A tryptophan sits at the heart of this site on a lytic transglycosylase domain-containing protein from Aeromonas, between a loop of lysines and methionines and a helix bearing both basic and hydrophobic side chains. The binder is a nanobody. All structures and binding outcomes here are predictions, with no experimental measurements behind them.

Target sequence: MIKTLAMIALLYSGCSSAFCFIEVANSSRVDPLLLGAIVKQESGFNPKAQNVNRKNGVAVSEDIGFAQINSSWLSNRRLKSAFPDITRERLYRDPCYNLHVSAWILVNSCDMKKMDWDCVGAYNAGIKQDATRAQLRKKYAKLIHTHFIKYRNRPYLMQRDMTIALQRKHR

Starting nanobody: EVQLVESGGGLVQPGRSLTLSCAASGFPLRSYRMGWYRQAPGKQRELVAAIEFYYITYADSVKGRFTISRDNAKNSIYLQMNSLRPEDTALYYCAALNTFFPGYLYWGQGTQVTVSS

The predicted pose of the binder on its target:
Amino acid sequence: MIKTLAMIALLYSGCSSAFCFIEVANSSRVDPLLLGAIVKQESGFNPKAQNVNRKNGVAVSEDIGFAQINSSWLSNRRLKSAFPDITRERLYRDPCYNLHVSAWILVNSCDMKKMDWDCVGAYNAGIKQDATRAQLRKKYAKLIHTHFIKYRNRPYLMQRDMTIALQRKHR
Amino acid sequence: EVQLVESGGGLVQPGRSLTLSCAASGFPLRSYRMGWYRQAPGKQRELVAAIEFYYITYADSVKGRFTISRDNAKNSIYLQMNSLRPEDTALYYCAALNTFFPGYLYWGQGTQVTVSS
């Protein structure tokens, strides 16, 4: 009860509103602290984060913005049906939109009734059923779980991390 | 329908061992933080042990004596209780909290453990 009340109060802050964690959590039915853990790992709450993925020195994709959405999703038919106005620019410009897309990817990579830590791992490593991908999913899931436990035990740390990210924007 | 059924409680002498079991139905264990709690007469319910993903937590009073484990194939968790003491006497509850959909907390009916001479 006390942890639940603190979590709700913390997520009603202006920082939470600015990034839409409560709105996205309500619409996706995913714990907002889990979404926060993913964003912490992916970008440290930086909506302008960018990573270019290379194979043999050649750019093959990029990870875009707040939740580091991989650019290969821009051609995914199921995602485009859910987000017909998706563009690279909007994923960078709009952290709330980026978070909505991220939550969709998370829940649509696995059946909602079977969401588990392997499913969280699939956000990063995909759903292919081979030993290499299974190990990568497990590694990523452990990183997310570490952030998630930290935030669940001390929800203030999520608010602090978001505030620091917003203050970096003004420097 | 989500159900948790505890078993394995009983009356035992100090120093003896018991294994508690909690069979879960209606959901896969891998999606939940699973735990054992206990409540002695006149006291508040307290956490004994919890397992979530690869992480296990124990109350200080049971570290080294109790072991929580999970068998995903049987959809069950267990509490191995060694070196039992009179202060371990309590009603022991299995609990499940969905990690991914907050607000769903499930309790079993409890199994009594009594440690006395």
């Amino acid at each position: 009860m006390i942890k639940t009340l603190a979590m709700i109060a913390l997520l009603y802050s202006g920082c939470s509103s600015a990034f839409c964690f409560i709105e996205v959590a309500n619409s996706s039915r995913v714990d907002p602290l889990l979404l926060g853990a993913i964003v912490k790992q992916e970008s440290g709450f930086n909506p302008k984060a960018q990573n270019v993925n290379r194979k043999n020195g050649v750019a093959v994709s990029e990870d875009i913005g707040f939740a580091q959405i991989n650019s290969s999703w821009l051609s995914n038919r199921r995602l485009k049906s859910a987000f017909p106005d998706i563009t690279r620019e909007r994923l960078y410009r709009d952290p709330c939109y980026n978070l909505h897309v991220s939550a969709w990817i998370l829940v649509n990579s696995c059946d909602m009734k079977k969401m588990d830590w392997d499913c969280v791992g699939a956000y990063n490593a995909g759903i292919k059923q081979d030993a290499t991908r299974a190990q990568l999913r497990k590694k990523y899931a452990k990183l997310i779980h570490t952030h998630f436990i930290k935030y669940r035990n001390r929800p203030y740390l999520m608010q602090r991390d978001m505030t620091i990210a917003l203050q970096r924007k003004h420097r | 329908e989500v159900q948790l059924v505890e078993s394995g409680g009983g009356l035992v002498q100090p120093g003896r061992s018991l294994t508690l079991s909690c069979a879960a139905s209606g959901f896969p264990l891998r999606s939940y933080r699973m735990g054992w709690y206990r409540q002695a007469p006149g006291k508040q319910r307290e956490l004994v042990a919890a397992i979530e993903f690869y992480y296990i937590t124990y109350a200080d009073s049971v570290k080294g004596r109790f072991t929580i484990s999970r068998d995903n194939a049987k959809n069950s968790i267990y509490l191995q209780m060694n070196s039992l003491r009179p202060e371990d006497t309590a009603l022991y509850y299995c609990a499940a909290l969905n990690t991914f959909f907050p607000g769903y907390l499930y309790w079993g009916q409890g199994t009594q453990v009594t440690v006395s001479s």

Numbering runs sequentially along each chain, not by an antibody scheme. The tryptophan is target Trp117, initially touched by the nanobody's Phe53 in CDR2 and Thr99 and Phe100 in CDR3. Each candidate makes swaps in the parent, the best nanobody so far.

What do Glu52→Tyr, Tyr54→Asp and Phe100→Leu do? Glu52 forms a salt bridge with target Arg152, Tyr54 hydrogen-bonds to target Lys138, and Phe100 lies against target Leu34, Trp117 and Val120.

Result: Predicted binding is weaker, and the parent stays. No reliable pose emerges; losing a salt bridge and aromatic packing may both contribute.

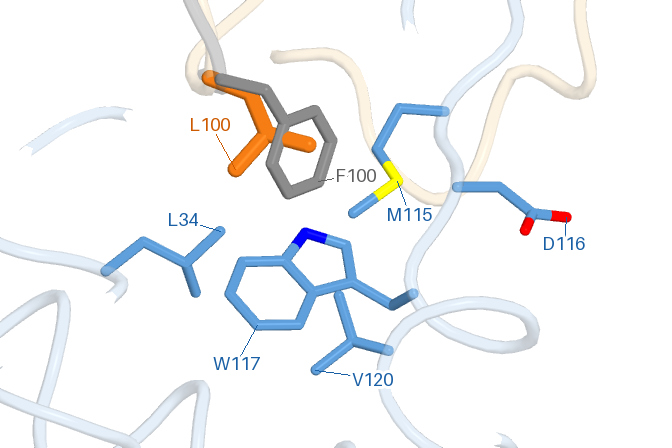
Phe100→Leu is shown near target Leu34, Trp117 and Val120, with the old side chain gray, the new one orange and target residues blue. The close-ups each come from a single predicted structure, whose polar contacts are dashed; the text counts only contacts that most of the models share.

How about Tyr32→Arg with Phe53→Ile? Tyr32, in CDR1, has no steady partner, while Phe53 touches target Trp117, Ala141, Lys142 and His145.

Result: This candidate is predicted to bind worse. Its placement is uncertain, so contacts cannot explain why.

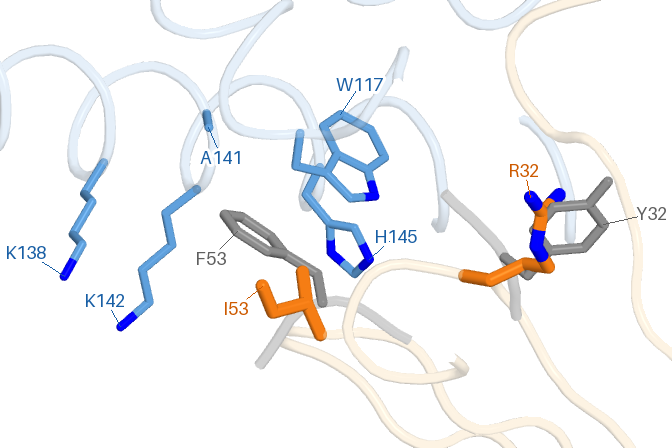
Phe53→Ile and Tyr32→Arg appear with target Trp117, Lys142 and His145.

What follows from Tyr55→Leu, Phe100→Asp and Pro102→Lys? Tyr55 rests on target His145, Phe100 on the hydrophobic patch around target Trp117, and Pro102 on target Asp31.

Result: The swaps are predicted to be deleterious. The pose is unresolved, but burying a carboxylate at position 100 would plausibly be costly.

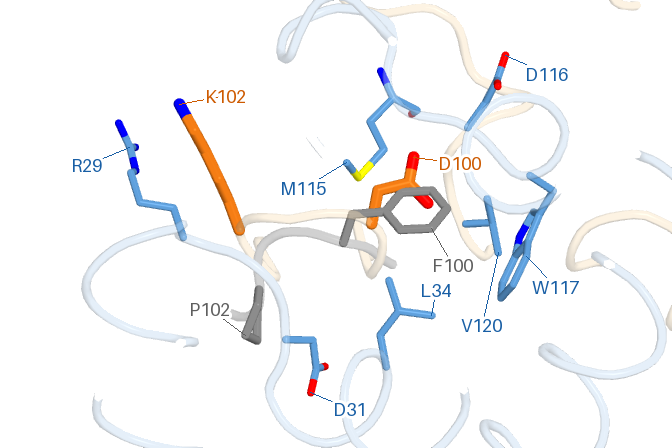
Phe100→Asp and Pro102→Lys are laid onto the parent's pose near target Asp31, Leu34 and Trp117.

What happens when Tyr32→Arg joins Tyr54→Asp? Tyr32 lacks a steady contact, and Tyr54 lies along target Lys138 and Lys142.

Result: Predicted binding is far stronger, and this candidate becomes the parent. Arg32 hydrogen-bonds to the backbone of target Lys114 and touches target Asp116, while Asp54 forms a salt bridge with target Lys142. The pose shifts: nanobody Glu52 reaches target Trp117, and nanobody Arg30 loses its salt bridge to target Asp116. Polar anchors on both sides of the site probably help, though neither swap is isolated. Each appeared earlier in a losing candidate, so the accompanying swaps matter.

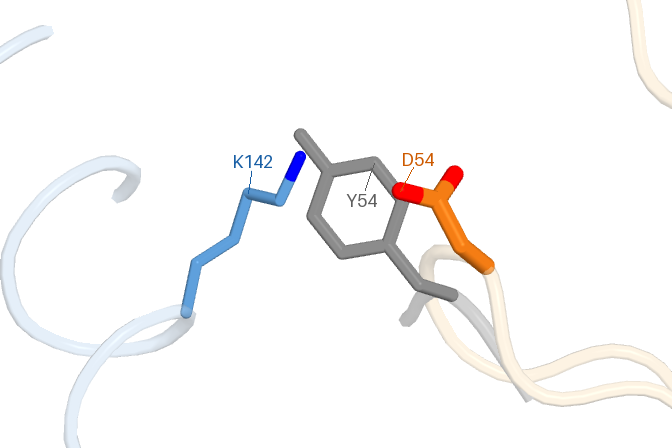
Tyr54→Asp is shown beside target Lys142, with the old binder laid onto the new pose.

How do Leu29→Ile, Phe53→Ile and Tyr55→Met fare? Leu29 has no steady partner, Phe53 touches target Trp117, Ala141, Lys142 and His145, and Tyr55 now meets target His145 and Ile149.

Result: The candidate is predicted to bind better, and all three swaps carry forward into the new parent. Ile29 still lacks a steady contact, Ile53 keeps the old partners except target Ala141, and Met55 touches the same residues as the tyrosine. The backbone of nanobody Gly26 gains a hydrogen bond to target Lys114. Slimmer side chains against the helix may let the nanobody settle more comfortably.

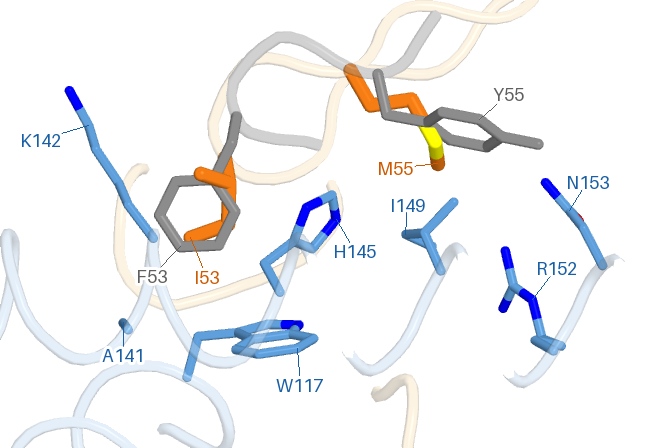
Phe53→Ile and Tyr55→Met are shown with target Trp117, His145 and Ile149.

What is the effect of Pro28→Arg and Ser31→Arg? Both old residues touch target Met115; Ser31 also meets target Asp118 and shares a backbone hydrogen bond with target Trp117.

Result: Predicted binding is much weaker. No dependable pose is found, perhaps because arginines are too bulky where CDR1 approaches so closely.

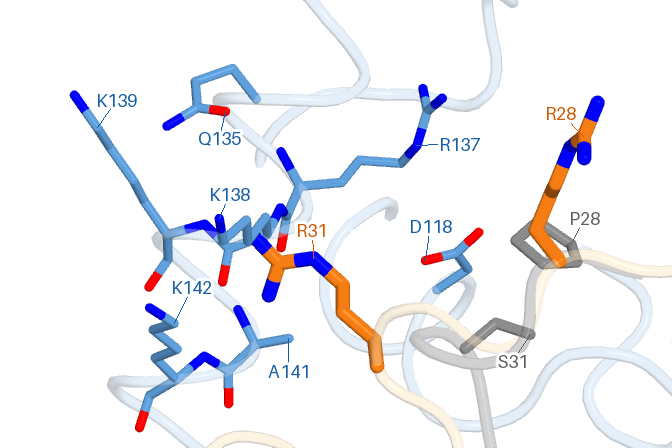
Ser31→Arg and Pro28→Arg are overlaid on the parent's pose near target Asp118 and Lys138.

What about Gly26→Trp with Asn98→Lys? Gly26 bonds through its backbone to target Lys114, and Asn98 hydrogen-bonds to the backbone of target Met112 and Lys113.

Result: The pair is predicted to be strongly deleterious. The geometry is uncertain, but either swap could disrupt bonding to this loop, and lysine adds positive charge near the target's lysines.

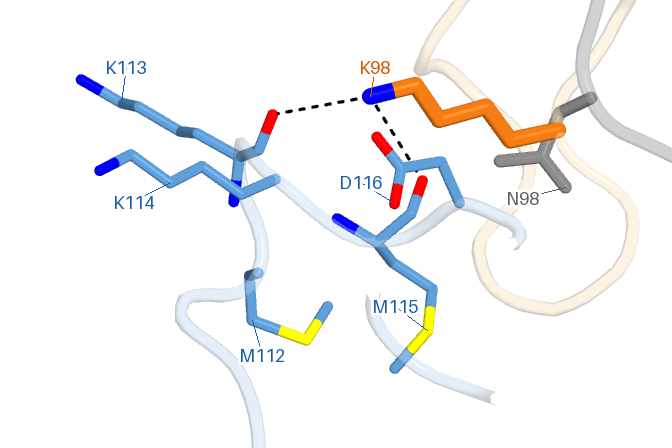
Asn98→Lys appears beside the target stretch from Met112 to Asp116.

How does the parent respond to Pro28→Ala, Ser31→Ala and Asn98→Glu? Pro28 and Ser31 rest on target Met115, and Asn98 bonds to the target loop's backbone.

Result: This candidate is predicted to bind far worse. Ala28 loses steady contact and Glu98 only grazes target Met115, although Ala31 keeps the backbone bond to target Trp117. Nanobody Gly26 and Arg32 lose their hydrogen bonds to target Lys114. A looser hold on the loop probably outweighs a new salt bridge between nanobody Arg30 and target Asp118.

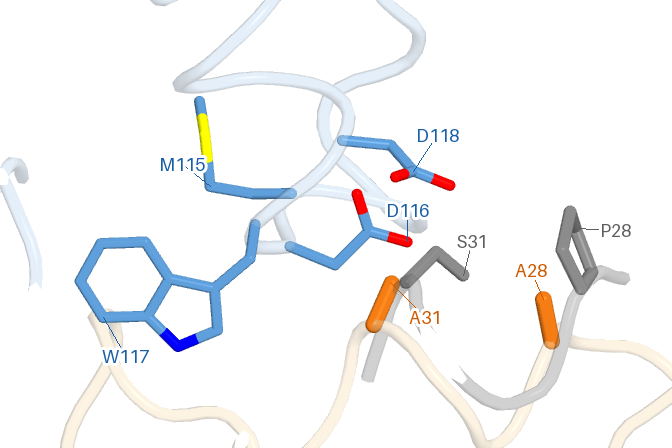
Ser31→Ala and Pro28→Ala are shown with target Met115, Trp117 and Asp118.

What comes of Asn98→Tyr, Phe100→Met and Phe101→Ile in CDR3? Asn98 bonds to the target loop, Phe100 nestles among target Leu34, Trp117, Val120 and Phe148, and Phe101 covers target Met112 and Lys113.

Result: Predicted binding weakens sharply, with no trustworthy pose. Hydrophobic character alone seems insufficient here; shape and hydrogen bonding may also matter.

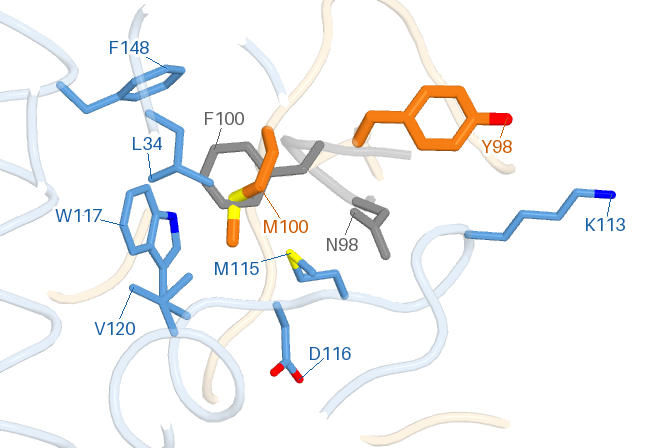
Phe100→Met and Asn98→Tyr appear with target Lys113, Trp117 and Phe148.

Where do Arg32→Tyr, Met55→Tyr and Asn98→Lys lead? Arg32 bonds to the backbone of target Lys113 and Lys114, Asn98 bonds to the same loop, and Met55 touches target His145 and Ile149.

Result: The set is predicted to be highly deleterious. The nanobody cannot be placed reliably, but lost bonds to the loop are a plausible cause.

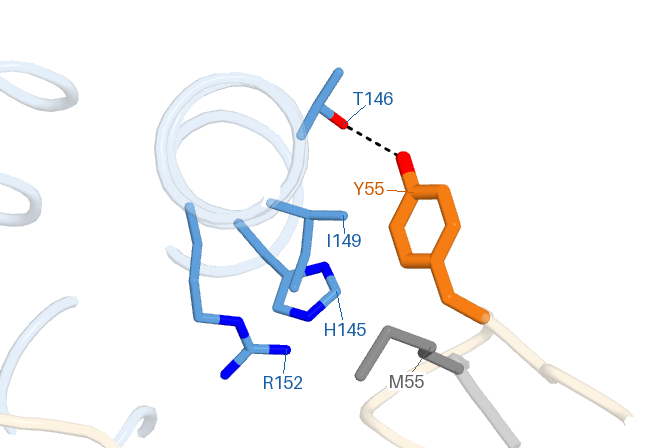
Met55→Tyr is shown near target His145, Ile149 and Arg152.

What do Asp54→Gly and Phe100→Met change? Asp54 pairs with target Lys142, and Phe100 occupies the patch beside target Trp117.

Result: The candidate is predicted to bind much worse, and its pose is unsettled. Glycine cannot form the salt bridge, and methionine may fill the patch less well than a ring.

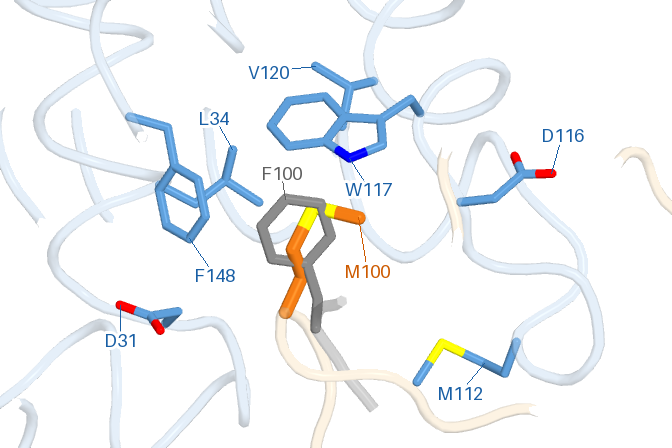
Phe100→Met appears among target Leu34, Trp117, Val120 and Phe148.

What if Ile53→Phe and Asp54→Tyr restore two starting residues? Ile53 touches target Trp117, Lys142 and His145, and Asp54 pairs with that same lysine.

Result: Predicted binding is far weaker. Phe53 regains target Ala141, while Tyr54 merely leans on target Lys142. Since Phe53 was present in an earlier improved parent, the lost salt bridge is the likelier cause, though it is not isolated.

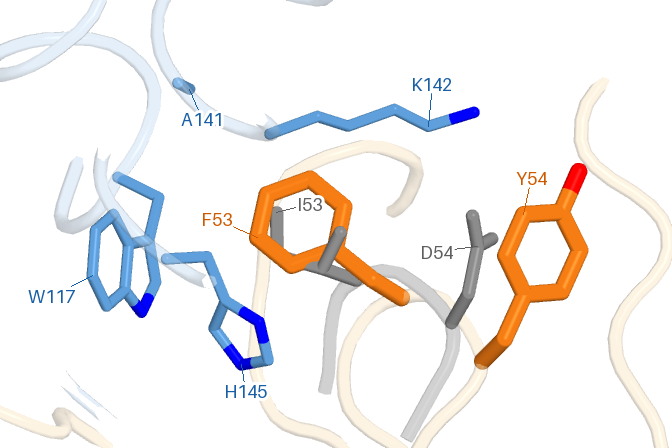
Ile53→Phe and Asp54→Tyr are shown with target Trp117, Ala141 and Lys142.

How do Ser31→Arg and Phe100→Leu play out? Ser31 sits against target Met115 and Asp118, and Phe100 against target Trp117 and its hydrophobic neighbours.

Result: Together they are predicted to be very deleterious. With no clear pose, crowding at position 31 and poorer filling at 100 both remain possible.

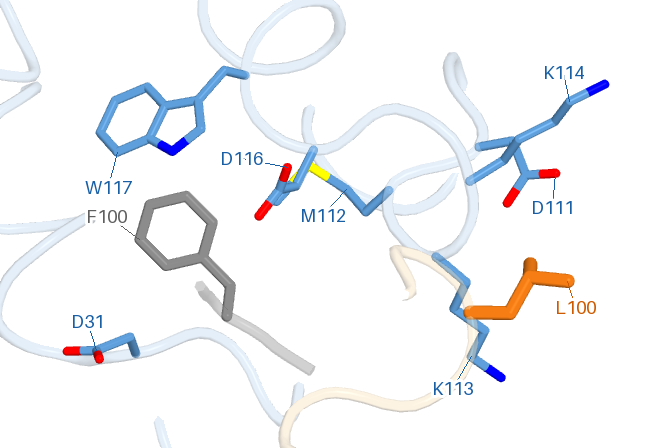
Phe100→Leu is laid onto the parent's pose near target Met112, Asp116 and Trp117.

What happens with Phe100→Glu, Phe101→Glu and Tyr104→His? Both phenylalanines touch target Met112, and Tyr104 hydrogen-bonds to target Lys113.

Result: Much weaker binding is predicted, without a credible pose. Nearby target lysines probably cannot repay the cost of replacing hydrophobic packing with carboxylates.

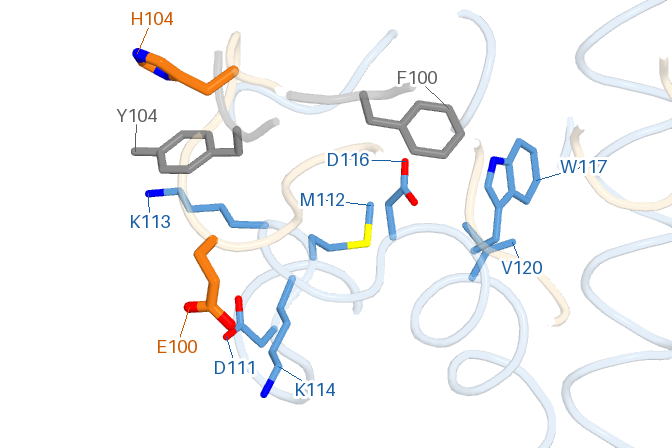
Phe100→Glu and Tyr104→His are overlaid on the parent's pose beside target Met112, Lys113 and Trp117.

How about Pro28→His, Arg32→Gly and Asp54→Asn? The old residues meet target Met115, the target loop's backbone and target Lys142, respectively.

Result: This candidate is predicted to bind far worse. Its placement is doubtful, possibly because the arginine's hydrogen bonds and the aspartate's charge disappear together.

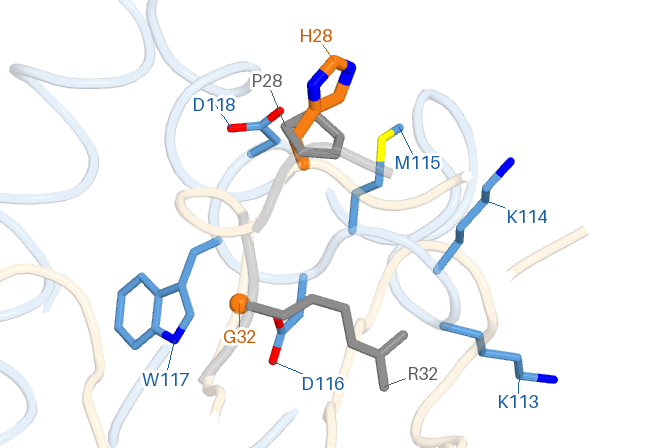
Pro28→His and Arg32→Gly are laid onto the parent's pose near target Lys113, Lys114 and Met115.

What do the reversions Arg32→Tyr and Ile53→Phe do? Arg32 bonds to the backbone of target Lys113 and Lys114, and Ile53 lies against target Trp117 and His145.

Result: Predicted binding falls steeply, and no firm pose emerges. Phe53 was tolerated alongside Arg32 and Asp54, so suspicion falls mainly on losing the arginine.

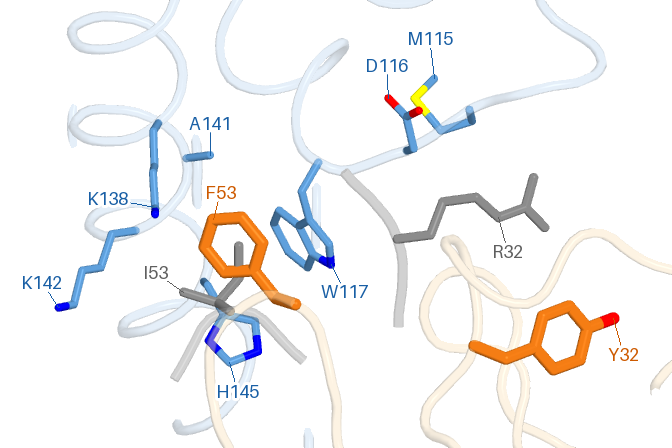
Ile53→Phe and Arg32→Tyr appear with target Asp116, Trp117 and His145.

What follows from Ser31→Val, Ile53→Asp and Tyr104→Ile? Ser31 and Ile53 both meet target Trp117, and Tyr104 bonds to target Lys113.

Result: These swaps are predicted to be strongly deleterious. The pose is uncertain; a charge against the tryptophan, branching at position 31 or the missing tyrosine hydroxyl could each contribute.

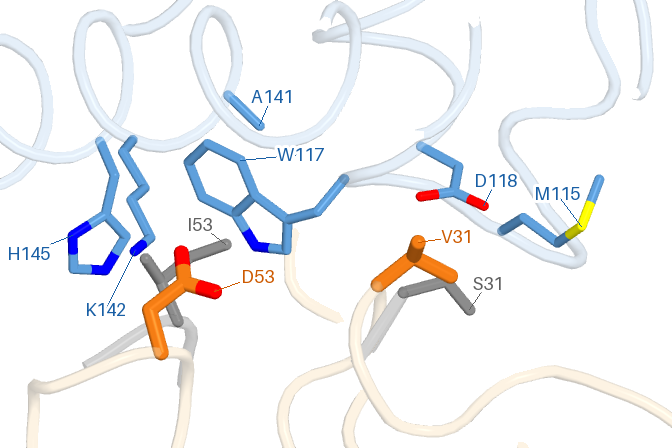
Ser31→Val and Ile53→Asp are overlaid on the parent's pose near target Trp117, Asp118 and Lys142.

How do Asp54→Glu, Phe101→Thr and Tyr104→Pro fare? Asp54 pairs with target Lys142, while both aromatic residues rest on target Lys113.

Result: The candidate is predicted to bind much worse and has no reliable pose. Glutamate keeps the charge, so the CDR3 swaps seem likelier causes, though its extra length may matter too.

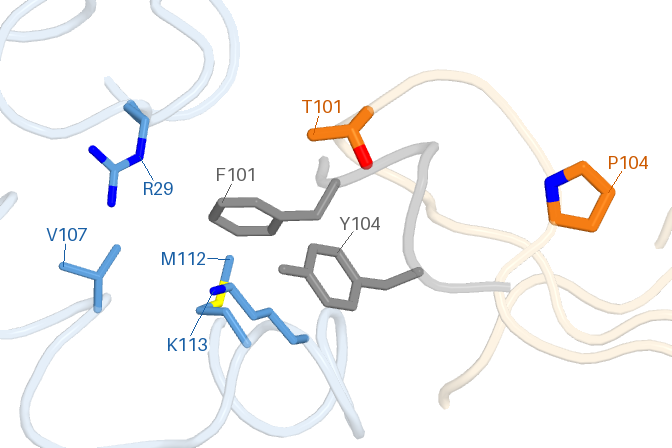
Phe101→Thr and Tyr104→Pro are laid onto the parent's pose beside target Met112 and Lys113.

The best design overall is the fifth candidate, carrying Leu29→Ile, Tyr32→Arg, Phe53→Ile, Tyr54→Asp and Tyr55→Met. It is predicted to bind far better than the start, with a confidently modelled interface.

Final nanobody: EVQLVESGGGLVQPGRSLTLSCAASGFPIRSRRMGWYRQAPGKQRELVAAIEIDMITYADSVKGRFTISRDNAKNSIYLQMNSLRPEDTALYYCAALNTFFPGYLYWGQGTQVTVSS

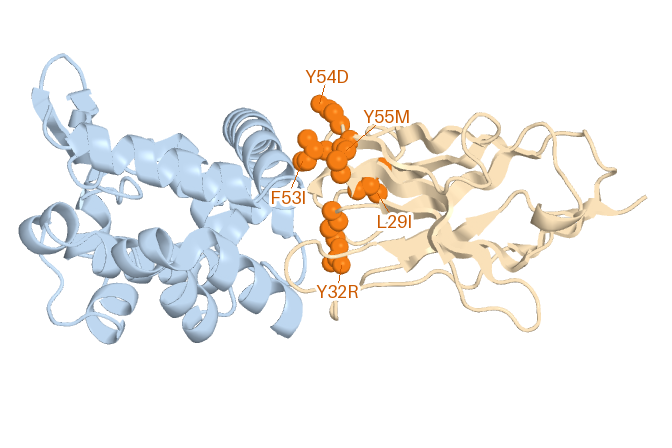
The whole final complex shows the target in pale blue and the nanobody in pale orange, with side chains that differ from the start as orange spheres.

The predictions favor a hydrophobic centre with polar anchors on either side. At the centre, nanobody Phe100 supplies an aromatic ring for target Leu34, Trp117, Val120 and Phe148, with nanobody Thr99 alongside. At the target's lysine-bearing loop, they favor the nanobody's Arg32 and Asn98 for hydrogen bonds to the backbone, and its Phe101 and Tyr104 for aromatic packing. Along the helix, they favor nanobody Asp54 opposite target Lys142, flanked by the nanobody's hydrophobic Ile53 and Met55.

The predictions argue against bulky residues at nanobody position 31, acidic ones at 53, 100 or 101, and replacing its Pro28, Phe100 or polar anchors. Because every candidate combines swaps, these preferences are inferences about residues working together.